The target is DNA-binding protein HU 1 from Acidobacteriota.

Target sequence: MTKADLVEEVSRVSELTKKDAELIVETVFLSVIRALHAGDKVELRGFGSFRLRRREPRKGRNPKTGDRVDVPSKHVPYFKPGKELKDLINATAGDDLETVEAEVHTAPVAS

Starting minibinder sequence: STFLEISFSLFKATVVLLKKNPKNKEIRKILKDFNEKKEEIEEEGGDSEEILEKMLIEDIKLAVEVIKVIRR

In silico complex, binder last:
């Protein structure tokens, strides 16, 4: 999914013009980028924060090429979910989505 | 600024909708997929700008997907 694809989706779900949706998406991107470049963090009250974190060297793969990529130690952007979002995410940890999907069209589970 | 406040209200609204629909199975799947993607981005690494862009896309995608379910 590209940034342009996101603008279309934001416009559709929010019933905003494409211009307004683009402005929202761009404002979020620019605000976070500028703050992290300045060494600050960005707090989105009730949702989470963007900050820089030192990352240990490790090995990964480039999904475009499949090649192994060495990831050196450096400061990288990191999204930390806020307490409310983290609690909501953790509440799904007991869900077995594969099993739950099989049960969804039969009946609601009361527990 | 006011404009920045409007832009971030999208994320505030998302958490409100998530809290109002705690048992919705589609929303729970969206949350679980979001968390898995967040972890994949952290493991993948790469250029700082690329990581940031991917994470911002996922944050906005979370908001969009939640709204789609609620509007249905």
């Amino acid at each position: 999914m590209t940034k342009a694809d996101l603008v279309e989706e934001v416009s559709r779900v929010s019933e905003l013009t494409k211009k307004d949706a683009e402005l929202i998406v761009e404002t979020v991107f620019l605000s976070v980028i500028r703050a992290l470049h300045a060494g600050d963090k960005v707090e989105l009250r009730g949702f989470g924060s963007f900050r820089l974190r030192r990352r240990e060297p490790r090995k990964g793969r480039n999904p475009k090429t499949g090649d192994r990529v060495d990831v050196p130690s450096k400061h990288v952007p990191y999204f930390k979910p806020g307490k409310e979002l983290k609690d909501l995410i953790n509440a799904t940890a007991g869900d077995d989505l594969e099993t739950v999907e099989a049960e969804v069209h039969t009946a609601p589970v009361a527990s | 600024s006011t404009f920045l406040e409007i832009s971030f209200s999208l994320f505030k609204a998302t958490v409100v909708l998530l809290k109002k629909n705690p048992k919705n199975k589609e929303i729970r799947k969206i949350l679980k997929d979001f968390n898995e993607k967040k972890e994949e981005i952290e493991e993948e690494g790469g250029d700082s700008e690329e990581i940031l862009e991917k994470m911002l896309i996922e944050d906005i995608k979370l908001a969009v997907e939640v709204i789609k379910v609620i509007r249905r």

Every structure and binding effect described here is computed, not measured.

## Variant 1

Changing binder Lys19 to Asn, Arg28 to Asn, Lys29 to Leu and Met55 to Ile is expected to reduce affinity greatly. In the starting design, Lys19 and Arg28 form salt bridges with target Glu84 and Asp95, while Met55 rests against target Phe50 and Phe79. The variant cannot be placed reliably, so lost charge pairing is only one possible cause.

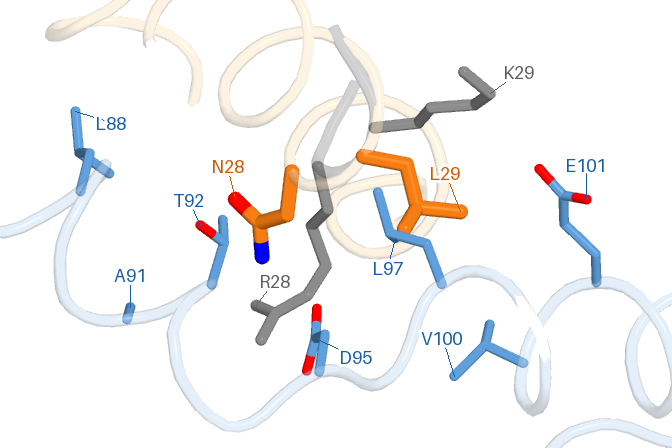
Arg28 to Asn and Lys29 to Leu, overlaid on the earlier pose near target Ala91, Thr92 and Asp95, with old side chains gray, new ones orange and target residues blue. Here and below, any dashes link polar atoms that lie close in one sampled model; the text counts only contacts that most of the models share.

## Variant 2

With Leu52 to Tyr alone, predicted binding is sharply reduced. The leucine, on binder helix 3, sits among target Val32, Ile33, Leu36, Phe50 and Pro77. No dependable complex emerges with tyrosine, which is probably too bulky or polar for this hydrophobic pocket.

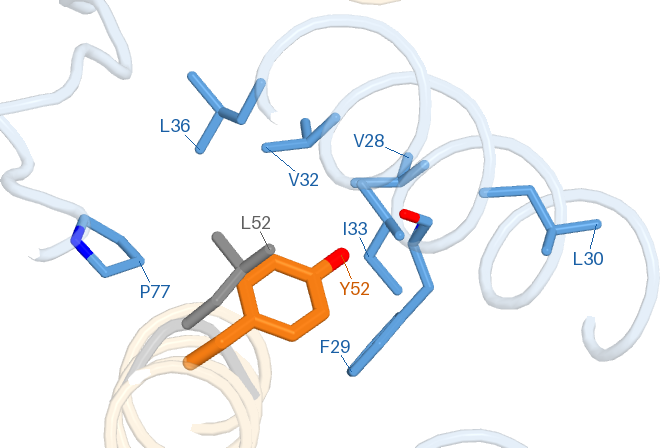
Leu52 to Tyr, overlaid on the earlier pose near target Val32, Ile33, Leu36 and Pro77.

## Variant 3

Combining Phe3 to Met, Leu56 to Phe and Lys61 to Ile has a strongly negative predicted effect. Originally, Phe3 touches target Leu23 and Thr27, Leu56 meets target Phe29, Val32 and Phe50, and Lys61 reaches target Met1. A ring at position 56 may crowd its neighbors, but the new arrangement is uncertain.

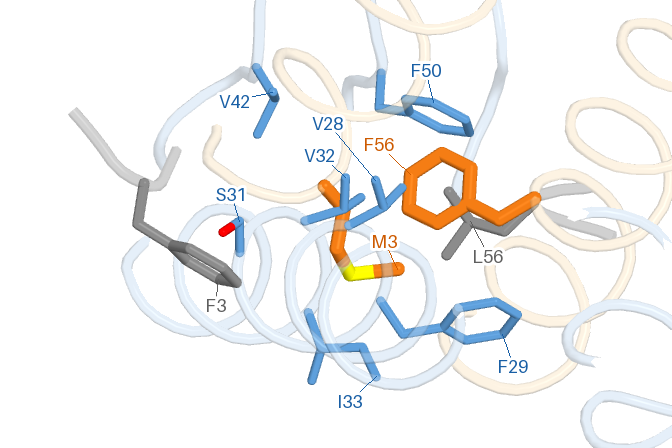
Leu56 to Phe and Phe3 to Met, overlaid on the earlier pose with target Phe29, Val32 and Phe50.

## Variant 4

The variant with Asp47 to Ala, Glu53 to Gln and Leu56 to Phe underperforms badly in silico. Loop residue Asp47 only grazes target Lys74, whereas Glu53 lies against target Phe29. Again no trustworthy pose results, which casts suspicion on the recurring Phe56 without isolating it.

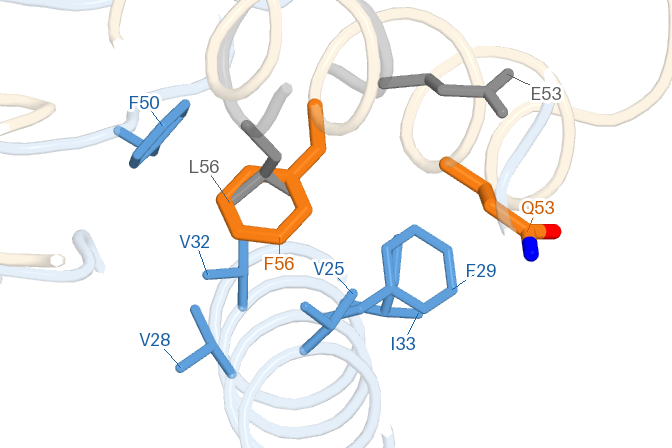
Leu56 to Phe and Glu53 to Gln near target Phe29, Val32 and Phe50.

## Variant 5

Asp59 to Ser is expected to enhance affinity greatly. The aspartate, on helix 3, presses against target Phe47, Phe50 and Phe79; serine touches only Phe47. Burying a charge among aromatic rings strips it of water without offering a partner, and a small neutral residue likely avoids that cost. This variant becomes the running best.

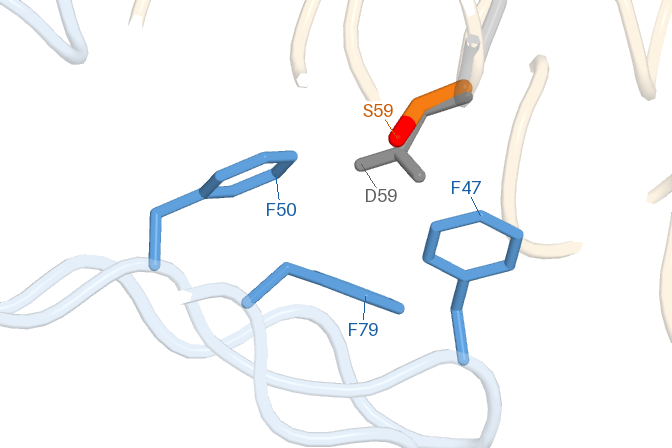
Asp59 to Ser beside target Phe47, Phe50 and Phe79.

## Variant 6

After Pro22 to Met, Lys32 to Arg and Lys38 to Met, predicted binding is essentially unchanged. Met22 reaches from a loop to target Leu88, Arg32 trades target Leu97 for a hydrogen bond to the target's Thr92 backbone, and Met38 keeps target Phe79 but loses Pro81. Gains and losses may cancel, and the variant is set aside.

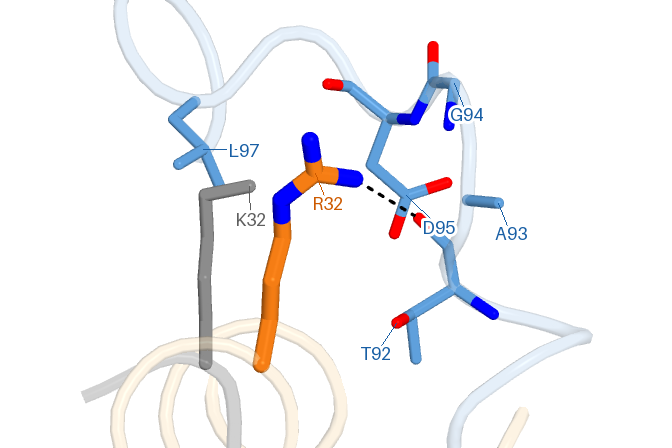
Lys32 to Arg near target Thr92, Asp95 and Leu97.

## Variant 7

For Glu53 to Lys, the predicted effect is strongly negative. Both side chains contact target Phe29, so charge is a likelier cause than packing. Target Lys3 is nearby and may repel the new lysine. Binder Lys12 also ends up close to the like-charged target Arg45.

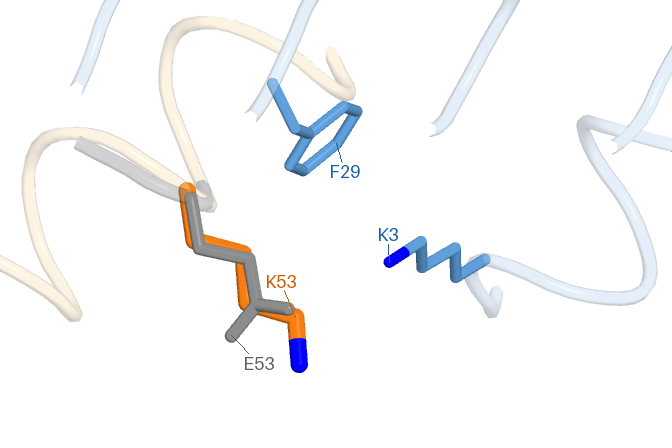
Glu53 to Lys beside target Lys3 and Phe29.

## Variant 8

Together, Ser7 to Leu, Val15 to Ser and Glu43 to Asp are expected to reduce affinity substantially. On helix 1, position 7 moves from target Ile24 and Thr27 to Val28. Ser15 hydrogen-bonds to the target's Gly46 backbone but gives up target Phe47, as does binder Ser59. Position 43 makes no lasting contact either way. Uncovering Phe47 could contribute to the loss.

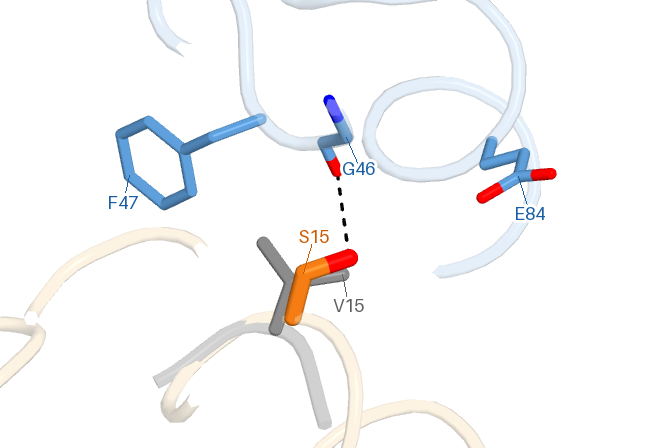
Val15 to Ser near target Gly46, Phe47 and Glu84.

## Variant 9

With Lys12 to Glu, Pro22 to Met, Lys32 to Arg and Val64 to Ala, predicted binding is improved. Glu12 now meets target Arg45, Met22 reaches target Leu88, and Arg32 shifts from target Leu97 to Thr92. Ala64 largely withdraws from target Glu9, Val10 and Val13. A better charge match with Arg45 is plausible, though not tested separately. All four changes join the running best.

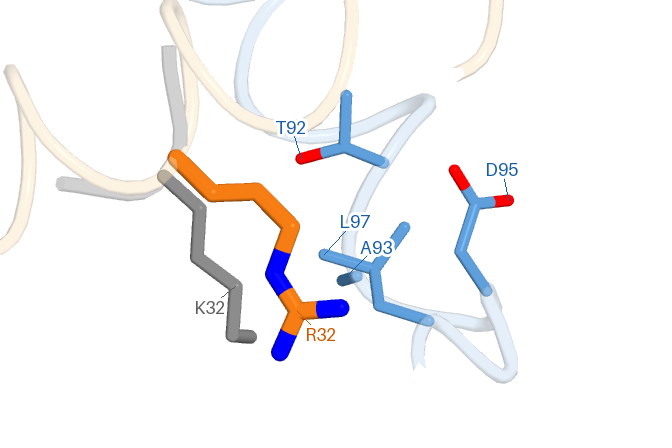
Lys32 to Arg with target Thr92, Asp95 and Leu97.

## Variant 10

Ile51 to Val leaves predicted binding about the same. The shorter side chain, early in helix 3, no longer reaches target Pro77, suggesting that this contact contributes little. The running best keeps isoleucine.

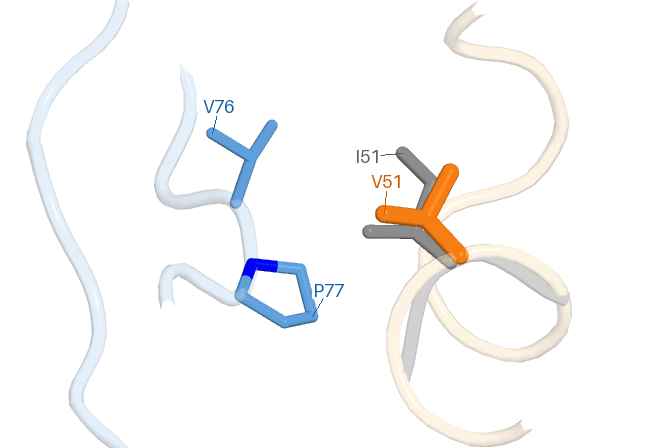
Ile51 to Val near target Val76 and Pro77.

## Variant 11

Changing Ser7 to Thr, Phe11 to Ile, Leu52 to Gln and Glu53 to Gln has a large negative predicted effect. In the running best, Phe11 covers target Val28, Leu44 and Phe47, and Leu52 fills its hydrophobic pocket. Shrinking the first or making the second polar could be responsible, but the modelled complex is too uncertain to tell.

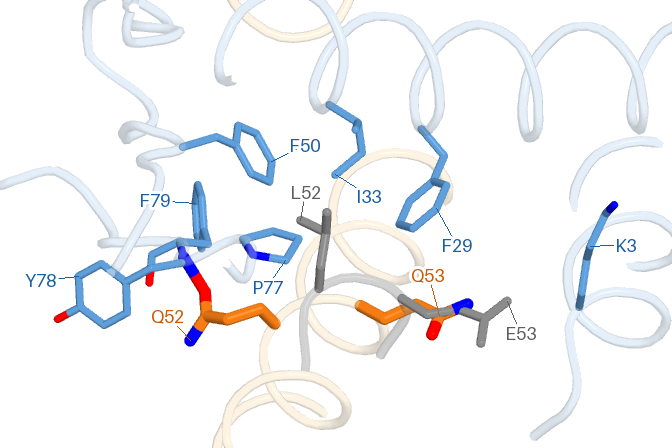
Leu52 to Gln and Glu53 to Gln near target Lys3, Phe29, Ile33 and Pro77.

## Variant 12

A variant carrying Leu52 to Asp, Leu56 to Phe and Lys68 to Met underperforms by a wide margin in silico. The binder shifts, and Asp52 leaves the pocket to pair with target Arg53. Phe56 adds a contact with target Ile33, while Met68 forfeits the salt bridge to target Glu9. The new contacts apparently cannot make up for those lost.

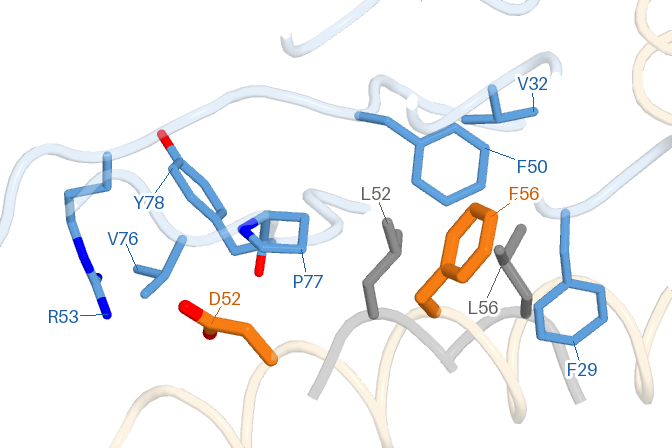
Leu56 to Phe and Leu52 to Asp near target Phe29, Phe50, Arg53 and Tyr78.

## Variant 13

With Lys29 to Gly, Phe34 to Leu and Leu56 to Ser, predicted binding is greatly reduced. No reliable placement is found. Lys29 has no stable contact to lose, though glycine may loosen helix 2. The other changes remove hydrophobic bulk facing target Phe79 (position 34) and Phe29, Val32 and Phe50 (position 56).

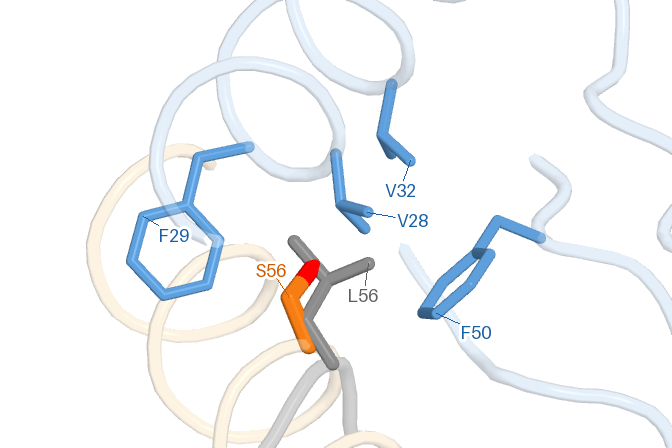
Leu56 to Ser near target Phe29, Val32 and Phe50.

## Variant 14

Leu4 to Arg, Phe11 to Met, Glu12 to Gln and Leu52 to Val are jointly expected to reduce affinity sharply. Arg4 swaps target Thr27 and Ser31 for Val28, which Met11 no longer reaches. Gln12 touches target Leu44 and Arg45 but lacks a charge, and Val52 falls short of target Leu36. Several losses may add up.

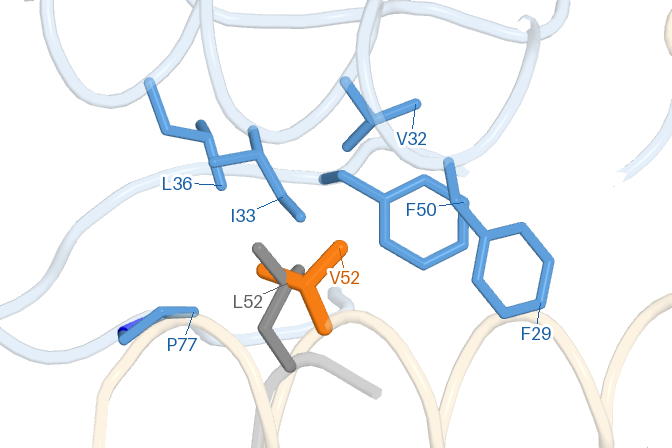
Leu52 to Val near target Val32, Ile33, Leu36 and Pro77.

## Variant 15

The variant with Phe3 to Tyr, Ser7 to Gly and Phe34 to Trp outperforms the running best in silico. Tyr3 retains target Leu23, Ile24 and Thr27 and adds a hydrogen bond to target Asp20. Trp34 extends beyond target Phe79 to Phe47 and Leu85, while position 7 stays in glancing contact. Either larger aromatic side chain may help, and all three changes carry forward.

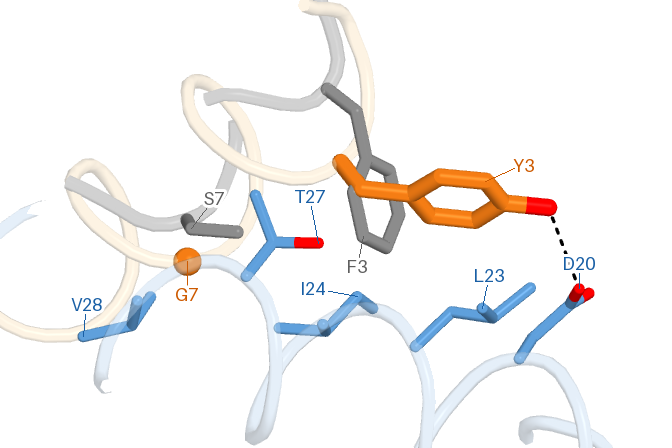
Phe3 to Tyr and Ser7 to Gly near target Asp20, Leu23, Ile24 and Thr27.

## Variant 16

The predicted effect of Glu49 to Val is roughly neutral. The glutamate, near the start of helix 3, only brushes target Ile33 and His37, and valine makes no lasting contact. The position appears peripheral, and the change is not kept.

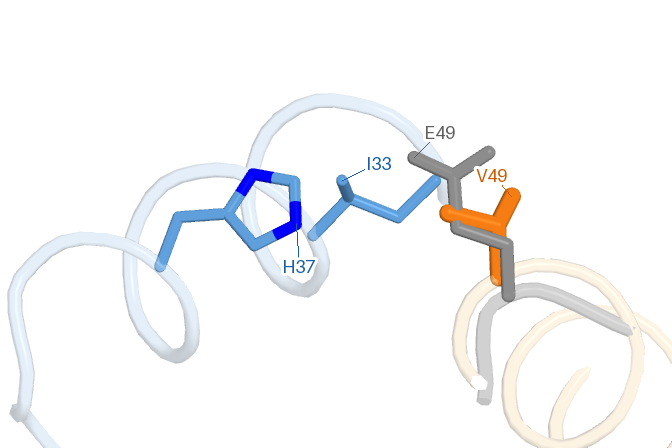
Glu49 to Val near target Ile33 and His37.

## Variant 17

After Glu12 to Ile, Glu36 to Lys, Leu56 to Ile and Ile57 to Val, predicted binding is reduced. Ile12 scarcely reaches target Arg45, and Val57 keeps target Leu6 but loses Met1 and Phe29. Ile56 retains leucine's partners and position 36 stays off the interface, so positions 12 and 57 are the likelier causes.

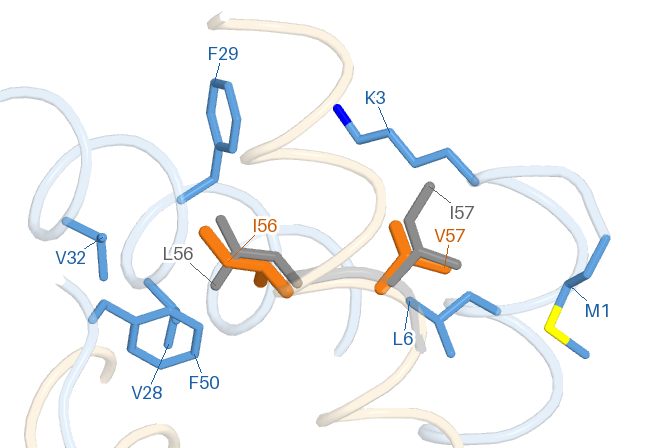
Leu56 to Ile and Ile57 to Val near target Met1, Leu6, Phe29 and Phe50.

## Variant 18

Ile57 to Ser alone is expected to reduce affinity greatly. Isoleucine nestles against target Met1, Leu6 and Phe29, whereas serine holds none of them. The binder shifts and loses distant contacts too, suggesting that this hydrophobic side chain anchors it.

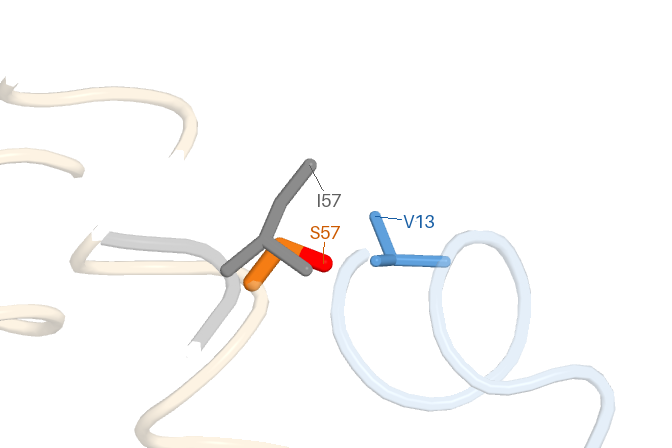
Ile57 to Ser, with the earlier binder overlaid on the new pose and target Val13 drawn.

## What the target favors

The best design overall is variant 15, which far outperforms the start in silico. It carries Phe3 to Tyr, Ser7 to Gly, Lys12 to Glu, Pro22 to Met, Lys32 to Arg, Phe34 to Trp, Asp59 to Ser and Val64 to Ala.

Final sequence: STYLEIGFSLFEATVVLLKKNMKNKEIRKILRDWNEKKEEIEEEGGDSEEILEKMLIESIKLAAEVIKVIRR

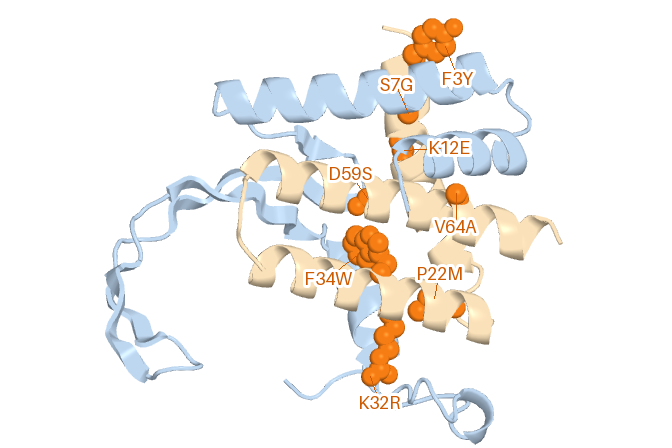
The final complex, with the target pale blue, the binder pale orange and side chains that differ from the start as orange spheres.

The predictions favor a closely fitted hydrophobic face on binder helix 3. Single changes support leucine at 52, isoleucine at 57 and a small neutral residue at 59, beside the target's phenylalanines. Combined changes suggest keeping binder Leu56, Phe11 and Val15. Binder Tyr3 and Trp34 appear to extend the interface, though neither is tested alone.

Around this core, the models favor complementary charges: acidic binder residues at 12 and 53, near target Arg45 and Lys3, and basic ones at 19, 28 and 68, opposite target Glu84, Asp95 and Glu9. Of these, only position 53 is probed by itself.

The predictions argue against a charge buried at binder position 59, lysine at 53, a small polar residue at 57, and tyrosine at 52. More tentatively, they disfavor smaller or polar residues at 52 and phenylalanine or serine at 56.